The target is a YgjP-like metallopeptidase domain-containing protein from the Parcubacteria group, possibly one domain of it: MWFVRGKKKVARRQSRRAPARDAHYAEYKEHAREIITARVAYWNQTYQFSYGRIAIKNQRRCWGSCSEKQNLNFNYKIIFLPEALMDYVVVHELCHLAELNHSKHFWAEVAKSFPEYKEHARHLERITHVPARGFPSSVVATQEILA

The starting binder is a nanobody of 126 residues: EVQLVESGGGLVQPGGSLRLSCAASGRTSDLIPMAWFRQAPGQEREFVAGIYVNIKSTLYADSVRGRFTNSRDNSKNTLYLQMNSLRAEDTAVYYCAASEDILIGPEWEPSDFQYWGQGTLVTVSS

Computed backbone of the complex, before any changes:
Amino acid sequence: MWFVRGKKKVARRQSRRAPARDAHYAEYKEHAREIITARVAYWNQTYQFSYGRIAIKNQRRCWGSCSEKQNLNFNYKIIFLPEALMDYVVVHELCHLAELNHSKHFWAEVAKSFPEYKEHARHLERITHVPARGFPSSVVATQEILA
Amino acid sequence: EVQLVESGGGLVQPGGSLRLSCAASGRTSDLIPMAWFRQAPGQEREFVAGIYVNIKSTLYADSVRGRFTNSRDNSKNTLYLQMNSLRAEDTAVYYCAASEDILIGPEWEPSDFQYWGQGTLVTVSS
Repeated sequence: MWFVRGKKKVARRQSRRAPARDAHYAEYKEHAREIITARVAYWNQTYQFSYGRIAIKNQRRCWGSCSEKQNLNFNYKIIFLPEALMDYVVVHELCHLAELNHSKHFWAEVAKSFPEYKEHARHLERITHVPARGFPSSVVATQEILA
Repeated sequence: EVQLVESGGGLVQPGGSLRLSCAASGRTSDLIPMAWFRQAPGQEREFVAGIYVNIKSTLYADSVRGRFTNSRDNSKNTLYLQMNSLRAEDTAVYYCAASEDILIGPEWEPSDFQYWGQGTLVTVSS
């Protein structure tokens, strides 16, 4: 944070960048919806789960989530990831339709598509720079952690 | 260990064309945004063109839109810049850059990029 000389303005770095992040999200949101919707349909051929809506979000520290109402939420930014990581996030959230917590059953469902899911979780953590804090890096690494 | 090597610069007349290449080597699978920057003498590096390699989405500075085409051949880990209708103000050293951070944009700045090539000189002169 810094001051502009001769003015009584205090500009926080995050508030200065919010319009740029909103514009980036607005630019890519519908392209992300198209890609992510197709990937969900593709992977759900394996699982045949029922789900509600797919929503495209712009959360800072959450790549995806699954609600108790079976709605799937994905951060638009996952389309920029290597395809295997994007698909890992998609499958991770799909498997929450079977199990909301990260039990052995949940990971067994994920492993049907991604037997190397631990490696994918580490790769995602490396790219996102969001370390696991007292939890495995795969504990819905895409869920938002409030500051 | 990641290396970027530009090629294809040279001397060309106004209205001419050049194609720049940027070969990437080393651990490149995490290099998602890639870009071209240029620097004329006495100027700061400025953004020219960028690409999100995994979705092949390209971006251009207003000064080059419609004249330059940015593309990537993922099988060869090579970024291309096709420059058409070249003008004297396009004279610069052109740099290839890559970032491990997918959170850049829509304003692409040199500070967003961790890996840089050595540059290739493009001179547009009669």

Residues are numbered sequentially along each chain, without antibody numbering. The structures and binding effects described here come from computation, so however believable they look, none has been measured.

The site is largely helical, with adjoining loops. In the starting model, the binder's CDR1 places D30 against target H123, R126 and I127, and I32 against target P82. From CDR2, Y52 and I55 rest on target Y28 and F80, while Y52, N54 and S57 supply hydrogen bonds. From CDR3, I102 meets target W63 and L81, L103 meets target K77, and P106 lies against target A20 and H24.

The first variant makes the swap P106S in CDR3, and predicted affinity rises sharply. The proline leaned on target A20 and H24, whereas the serine holds no lasting contact. The binder repositions, bringing I32 against target I127, N54 against target E83 and I55 against target H31, at the cost of some contacts, including D30's hydrogen bond to target H123. Proline restricts the backbone, so removing it may let the loop settle into a better fit. This becomes the best design so far.

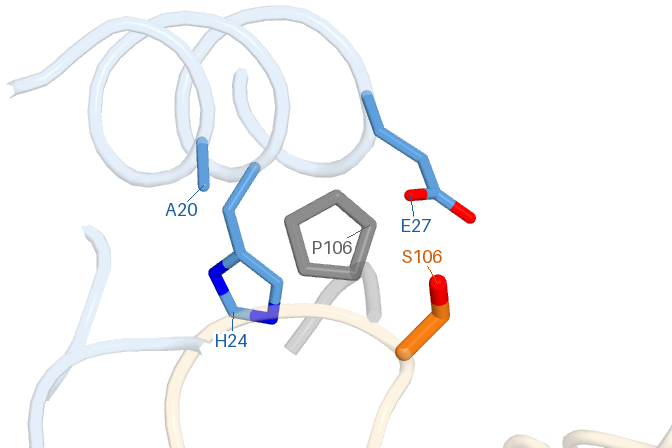
P106S near target A20, H24 and E27, with the old side chain in gray, the new one in orange and target residues in blue. Each close-up shows one of several predicted models, with close polar atoms joined by dashes; the description keeps to bonds found in a majority of the models.

Adding D101N and P110E, both in CDR3, gives a variant predicted to bind more tightly. N101 keeps the aspartate's hydrogen bonds to target T128, including the one to its backbone, but carries no charge. Position 110 has no stable contact before or after. The only new encounter puts binder R27 near the similarly charged target R126, so the contacts do not explain the gain, and neither swap can take sole credit. Both join P106S in the best design so far.

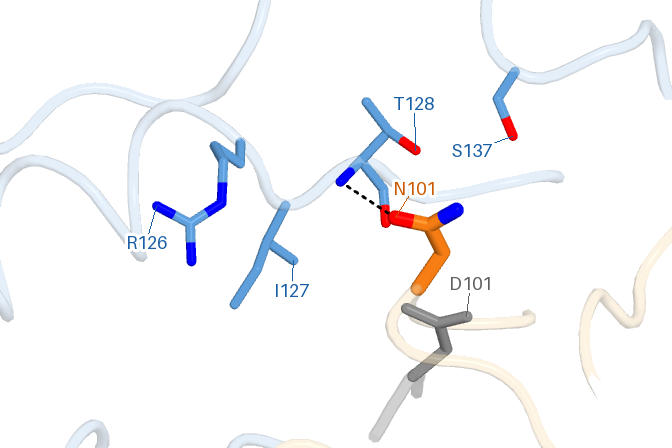
D101N beside target R126, I127 and T128.

K56G in CDR2 together with G105E in CDR3 is expected to hurt badly. Position 56 stays off the target, while the glutamate reaches target R21 where the glycine only brushed target H24 and A132. The binder moves and E107 gains a salt bridge to target R13, but I32 leaves target F80 and I127, and N54 leaves target E83. Those losses may outweigh the new charge pair. Both swaps are dropped.

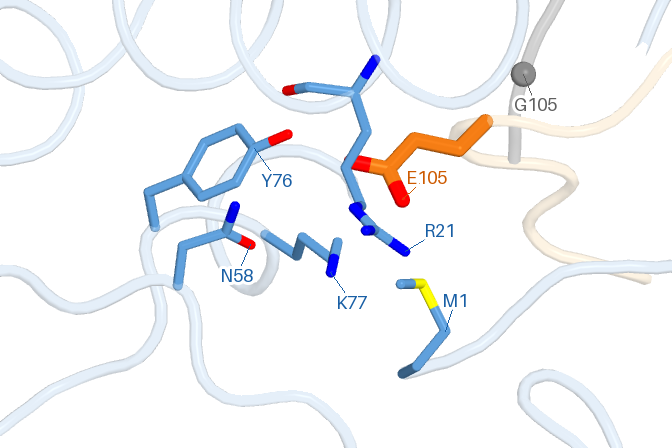
G105E near target R21, Y76 and K77, with the old binder laid onto the new pose.

When G105E is paired with Q114A instead, predicted affinity falls steeply. Position 114 makes no sustained contact in either form. E105 now lies against target R21 and H24 and forms salt bridges with target R21 and K77, which looks attractive in isolation. Yet the binder shifts, again separating I32 from target I127 and N54 from target E83. A good local pairing apparently cannot pay for the altered fit, and neither swap is kept.

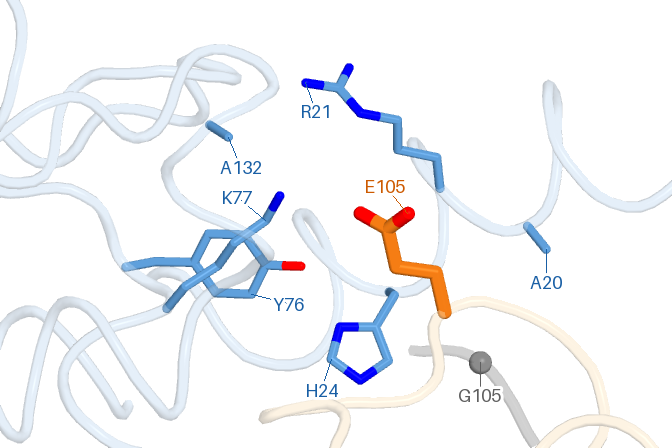
G105E among target R21, H24 and K77.

The next variant combines G105E with S106P and is predicted to bind more weakly. E105 rests against target R133, and the restored proline grazes target A20 where the serine grazed target A132. Binder E107 and D112 gain polar contacts with target R133, but I102 loses its backbone hydrogen bond to target V130, and N54 loses target E83. The loop seems to trade an anchor for less useful surface contacts, so the pair is set aside.

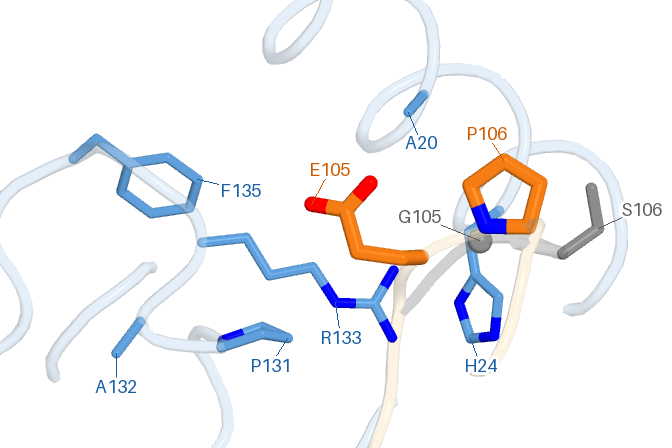
G105E and S106P near target A20, H24, A132 and R133.

Y52M in CDR2 with S111T in CDR3 brings a large drop in predicted affinity, and the model can no longer place the binder reliably. Y52 had hydrogen-bonded to target H24 and rested against target Y28 and F80, and methionine offers neither its hydroxyl nor its flat ring. S111 had no regular contact, which makes the lost tyrosine the likelier cause, though the swaps are not separated. Neither carries forward.

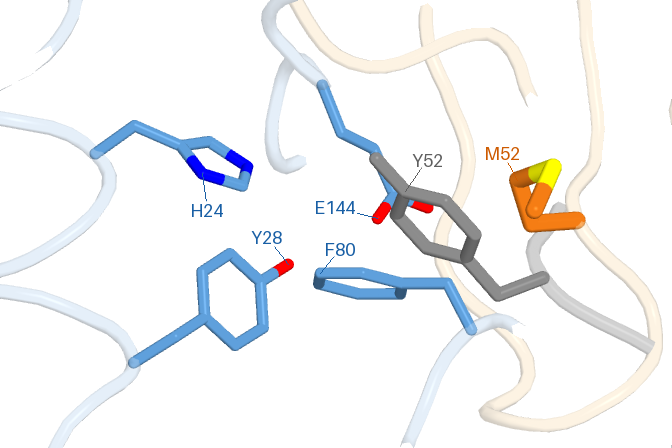
Y52M near target H24, Y28 and F80.

On its own, G105E is expected to hurt. The glutamate forms a salt bridge with target R17, while neighboring I104 gains target R21 but loses its backbone hydrogen bond to target V130. Across these variants, E105 keeps finding different basic partners without improving the prediction. Glycine, with no side chain and unusual backbone freedom, may be what allows the loop to lie properly along the target. G105 stays.

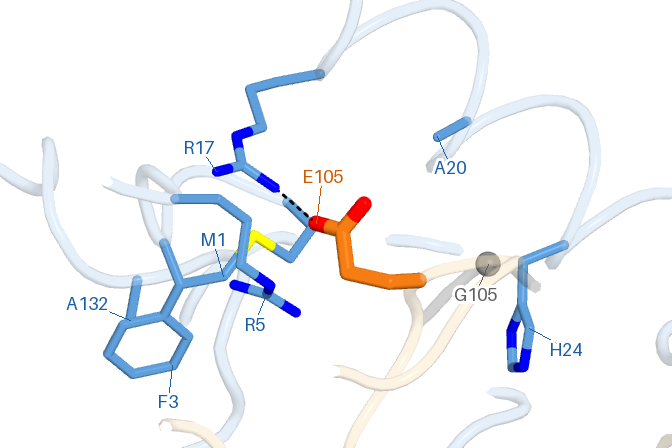
G105E near target R17, A20, H24 and A132.

With E100L and I102H in CDR3, the binder is predicted to bind far more weakly, and its placement becomes uncertain. E100 only skimmed target I127. I102, however, nestled among target W63, K77, F80, I127 and H129, with backbone hydrogen bonds to target T128 and V130. A polar, flat histidine probably suits this largely hydrophobic pocket poorly, although either swap could contribute. Both are discarded.

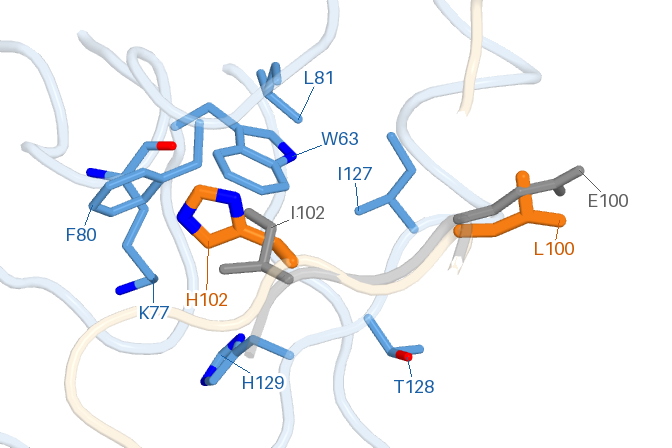
I102H and E100L laid onto the earlier design's pose, with target W63, K77, F80 and I127.

Pairing E100L with S106T leaves predicted affinity about the same. Leucine skims target I127 just as glutamate did, and threonine keeps the serine's faint contact with target A132 while also brushing target E27. Binder S57 no longer leans on target Y28. Leucine thus seems tolerated at 100, pointing to I102H as the main problem in the previous variant. The best design so far is unchanged.

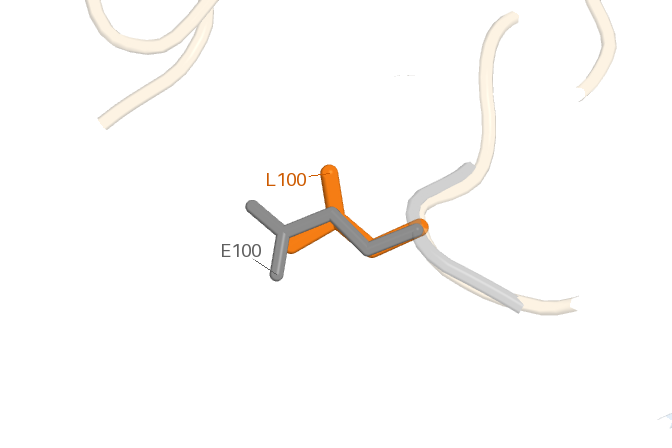
E100L, with no target residue close enough to be drawn.

E109D in CDR3 is expected to make little difference. The shorter aspartate turns a marginal contact with target R133 into a salt bridge, but binder E107 loses its contact with that same arginine. One acidic residue appears simply to take over from another, and the swap is not adopted.

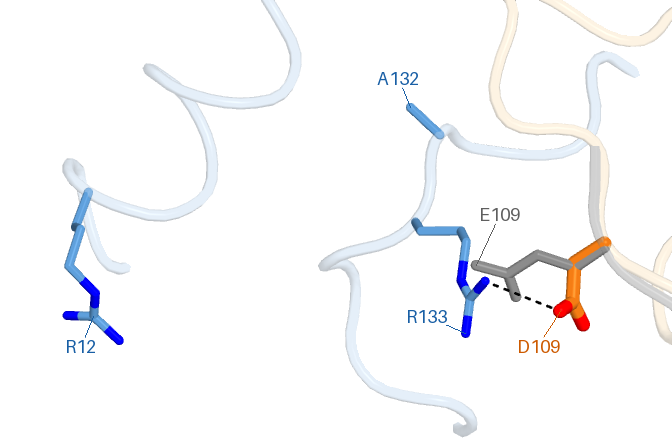
E109D near target R12, A132 and R133.

Restoring proline alone, S106P, makes predicted affinity fall sharply. The ring settles against target A20 and the binder shifts. D30 regains its hydrogen bond to target H123, but I32 loses target I127, N54 loses target E83, and N101 loses its hydrogen bond to the backbone of target T128. This largely reverses the first variant, supporting the idea that proline here imposes a poorer overall fit. Serine remains.

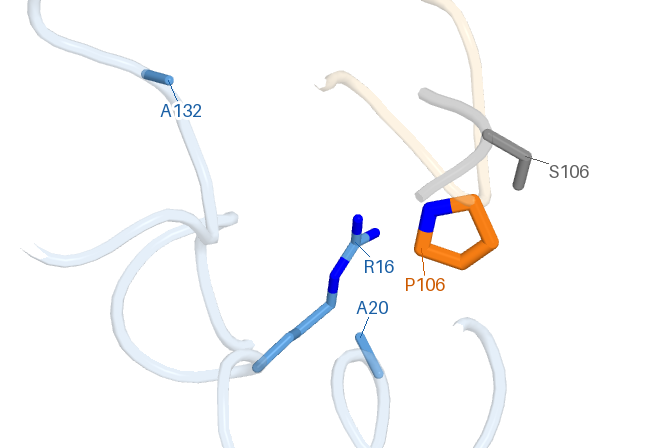
S106P near target R16, A20 and A132.

I102R is expected to hurt greatly, and no dependable binding position emerges. A long, charged side chain replaces the isoleucine that sat among target W63, F80 and I127, close to the positive target K77. As with histidine, the pocket seems to favor a compact hydrocarbon over a polar group, and here a single swap accounts for the result. I102 is retained.

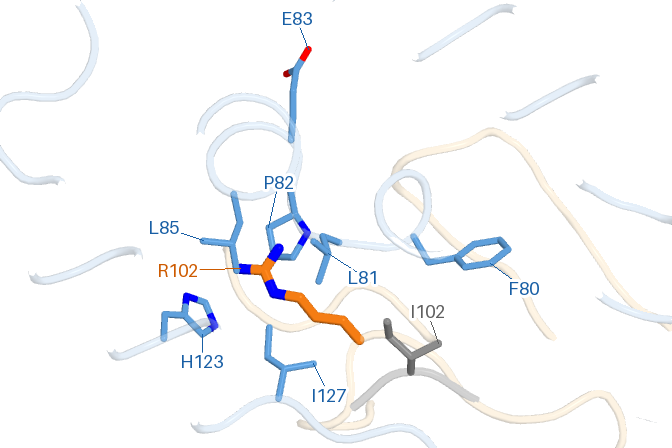
I102R laid onto the earlier design's pose, near target F80, L81, H123 and I127.

After S29D in CDR1, the nanobody is predicted to bind more weakly. Serine and aspartate alike make only glancing contact with target P82. The differences appear in CDR3, where I102 gains target L81 but loses target H129 and its backbone hydrogen bonds to target T128 and V130. That loss could explain the decline, though the contacts do not show how position 29 causes it. The swap is left out.

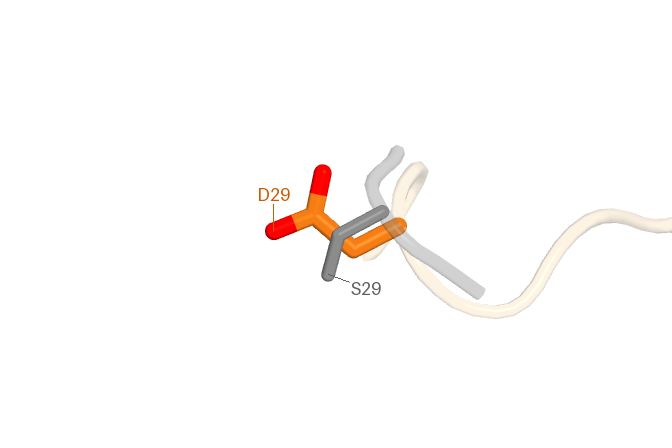
S29D, with no target residue near enough to appear.

Predicted affinity falls a long way with I32L, also in CDR1. Leucine still touches target P82 and I127, but exchanges target F80 for L81. Binder D30 gains a hydrogen bond to target H123 and a salt bridge to target R126, without rescuing the prediction. Isoleucine branches closer to the backbone than leucine, so shape probably matters here even when size and hydrophobicity are matched. I32 stays.

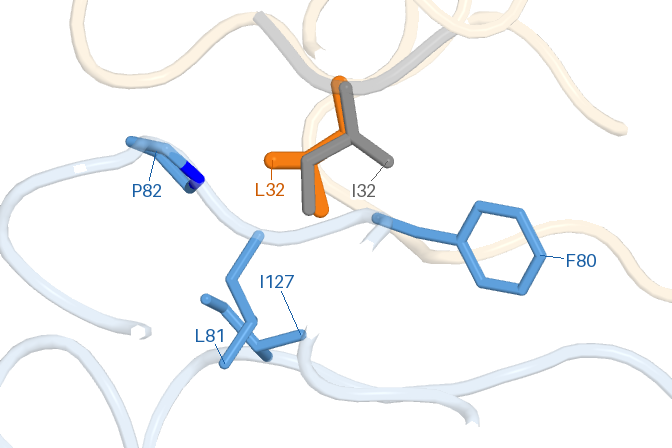
I32L beside target F80, L81, P82 and I127.

N54R in CDR2 combined with G105F in CDR3 is expected to hurt. Arginine preserves the asparagine's hydrogen bonds to the backbone of target I79 and L81 and extends to target P82 and M86. Phenylalanine reaches target A20, P131 and F135, well beyond the glycine's light touch. However, the binder shifts, N101 loses a hydrogen bond to target T128, and I104 loses target K77 and its backbone bond to target V130. This fits the idea that a side chain at 105 disturbs the loop, though N54R may share responsibility. Neither is kept.

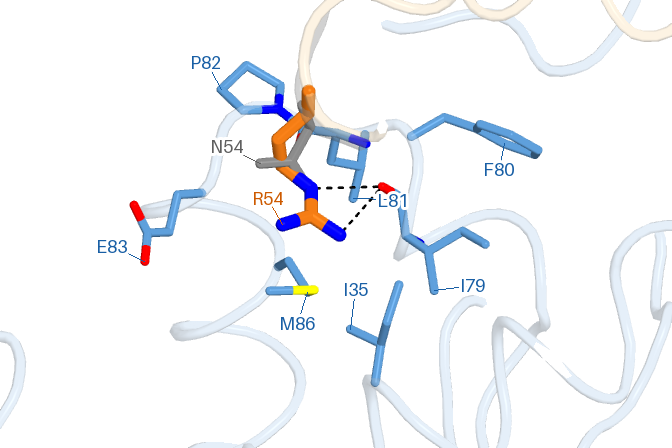
N54R near target I79, L81, E83 and M86.

The variant N101P is predicted to bind much more weakly, and the model finds no trustworthy arrangement for the complex. Asparagine had hydrogen-bonded to target T128, including its backbone. Proline has no polar side chain or backbone NH, and it may also distort the loop just before I102. The swap is rejected.

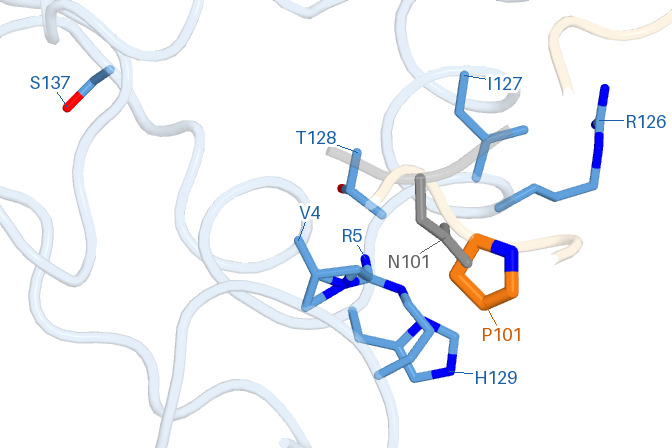
N101P near target I127, T128 and H129.

The best design overall carries P106S, D101N and P110E. It is predicted to bind far more tightly than the starting nanobody, with a confidently modelled interface: EVQLVESGGGLVQPGGSLRLSCAASGRTSDLIPMAWFRQAPGQEREFVAGIYVNIKSTLYADSVRGRFTNSRDNSKNTLYLQMNSLRAEDTAVYYCAASENILIGSEWEESDFQYWGQGTLVTVSS

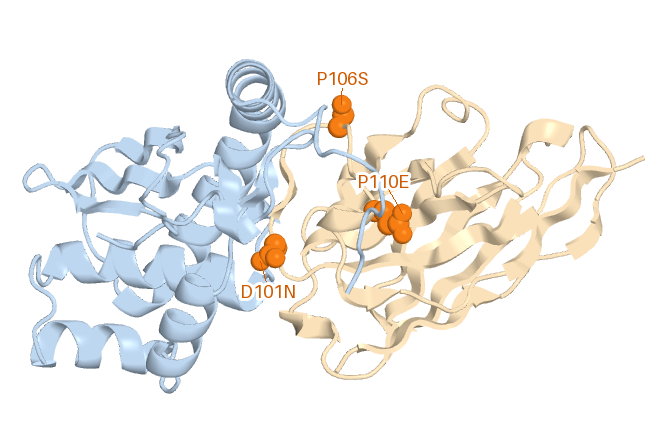
The whole final complex, with the target in pale blue, the binder in pale orange and the side chains that differ from the start as orange spheres.

For this target, the predictions favor a CDR3 that runs along target T128 to A132, held by backbone hydrogen bonds from binder I102 and I104. They favor a hydrogen-bonding side chain at 101 facing target T128, isoleucine at 102 among target W63, F80 and I127, glycine at 105, and a small residue such as serine at 106. In CDR1, they favor isoleucine at 32 against target F80, P82 and I127. In CDR2, the preferred design keeps the aromatic Y52 and hydrophobic I55 on target Y28 and F80, with N54 hydrogen-bonding to the backbone of target I79 and L81.

The predictions argue against proline at binder 101 or 106, polar or charged side chains at 102, leucine at 32, aspartate at 29, and glutamate or, less certainly, phenylalanine at 105. Positions 100 and 109 appear more forgiving. Extra salt bridges to the target's arginines bring no predicted gain in these variants, so preserving the hydrophobic fit and backbone pairing looks like the better priority.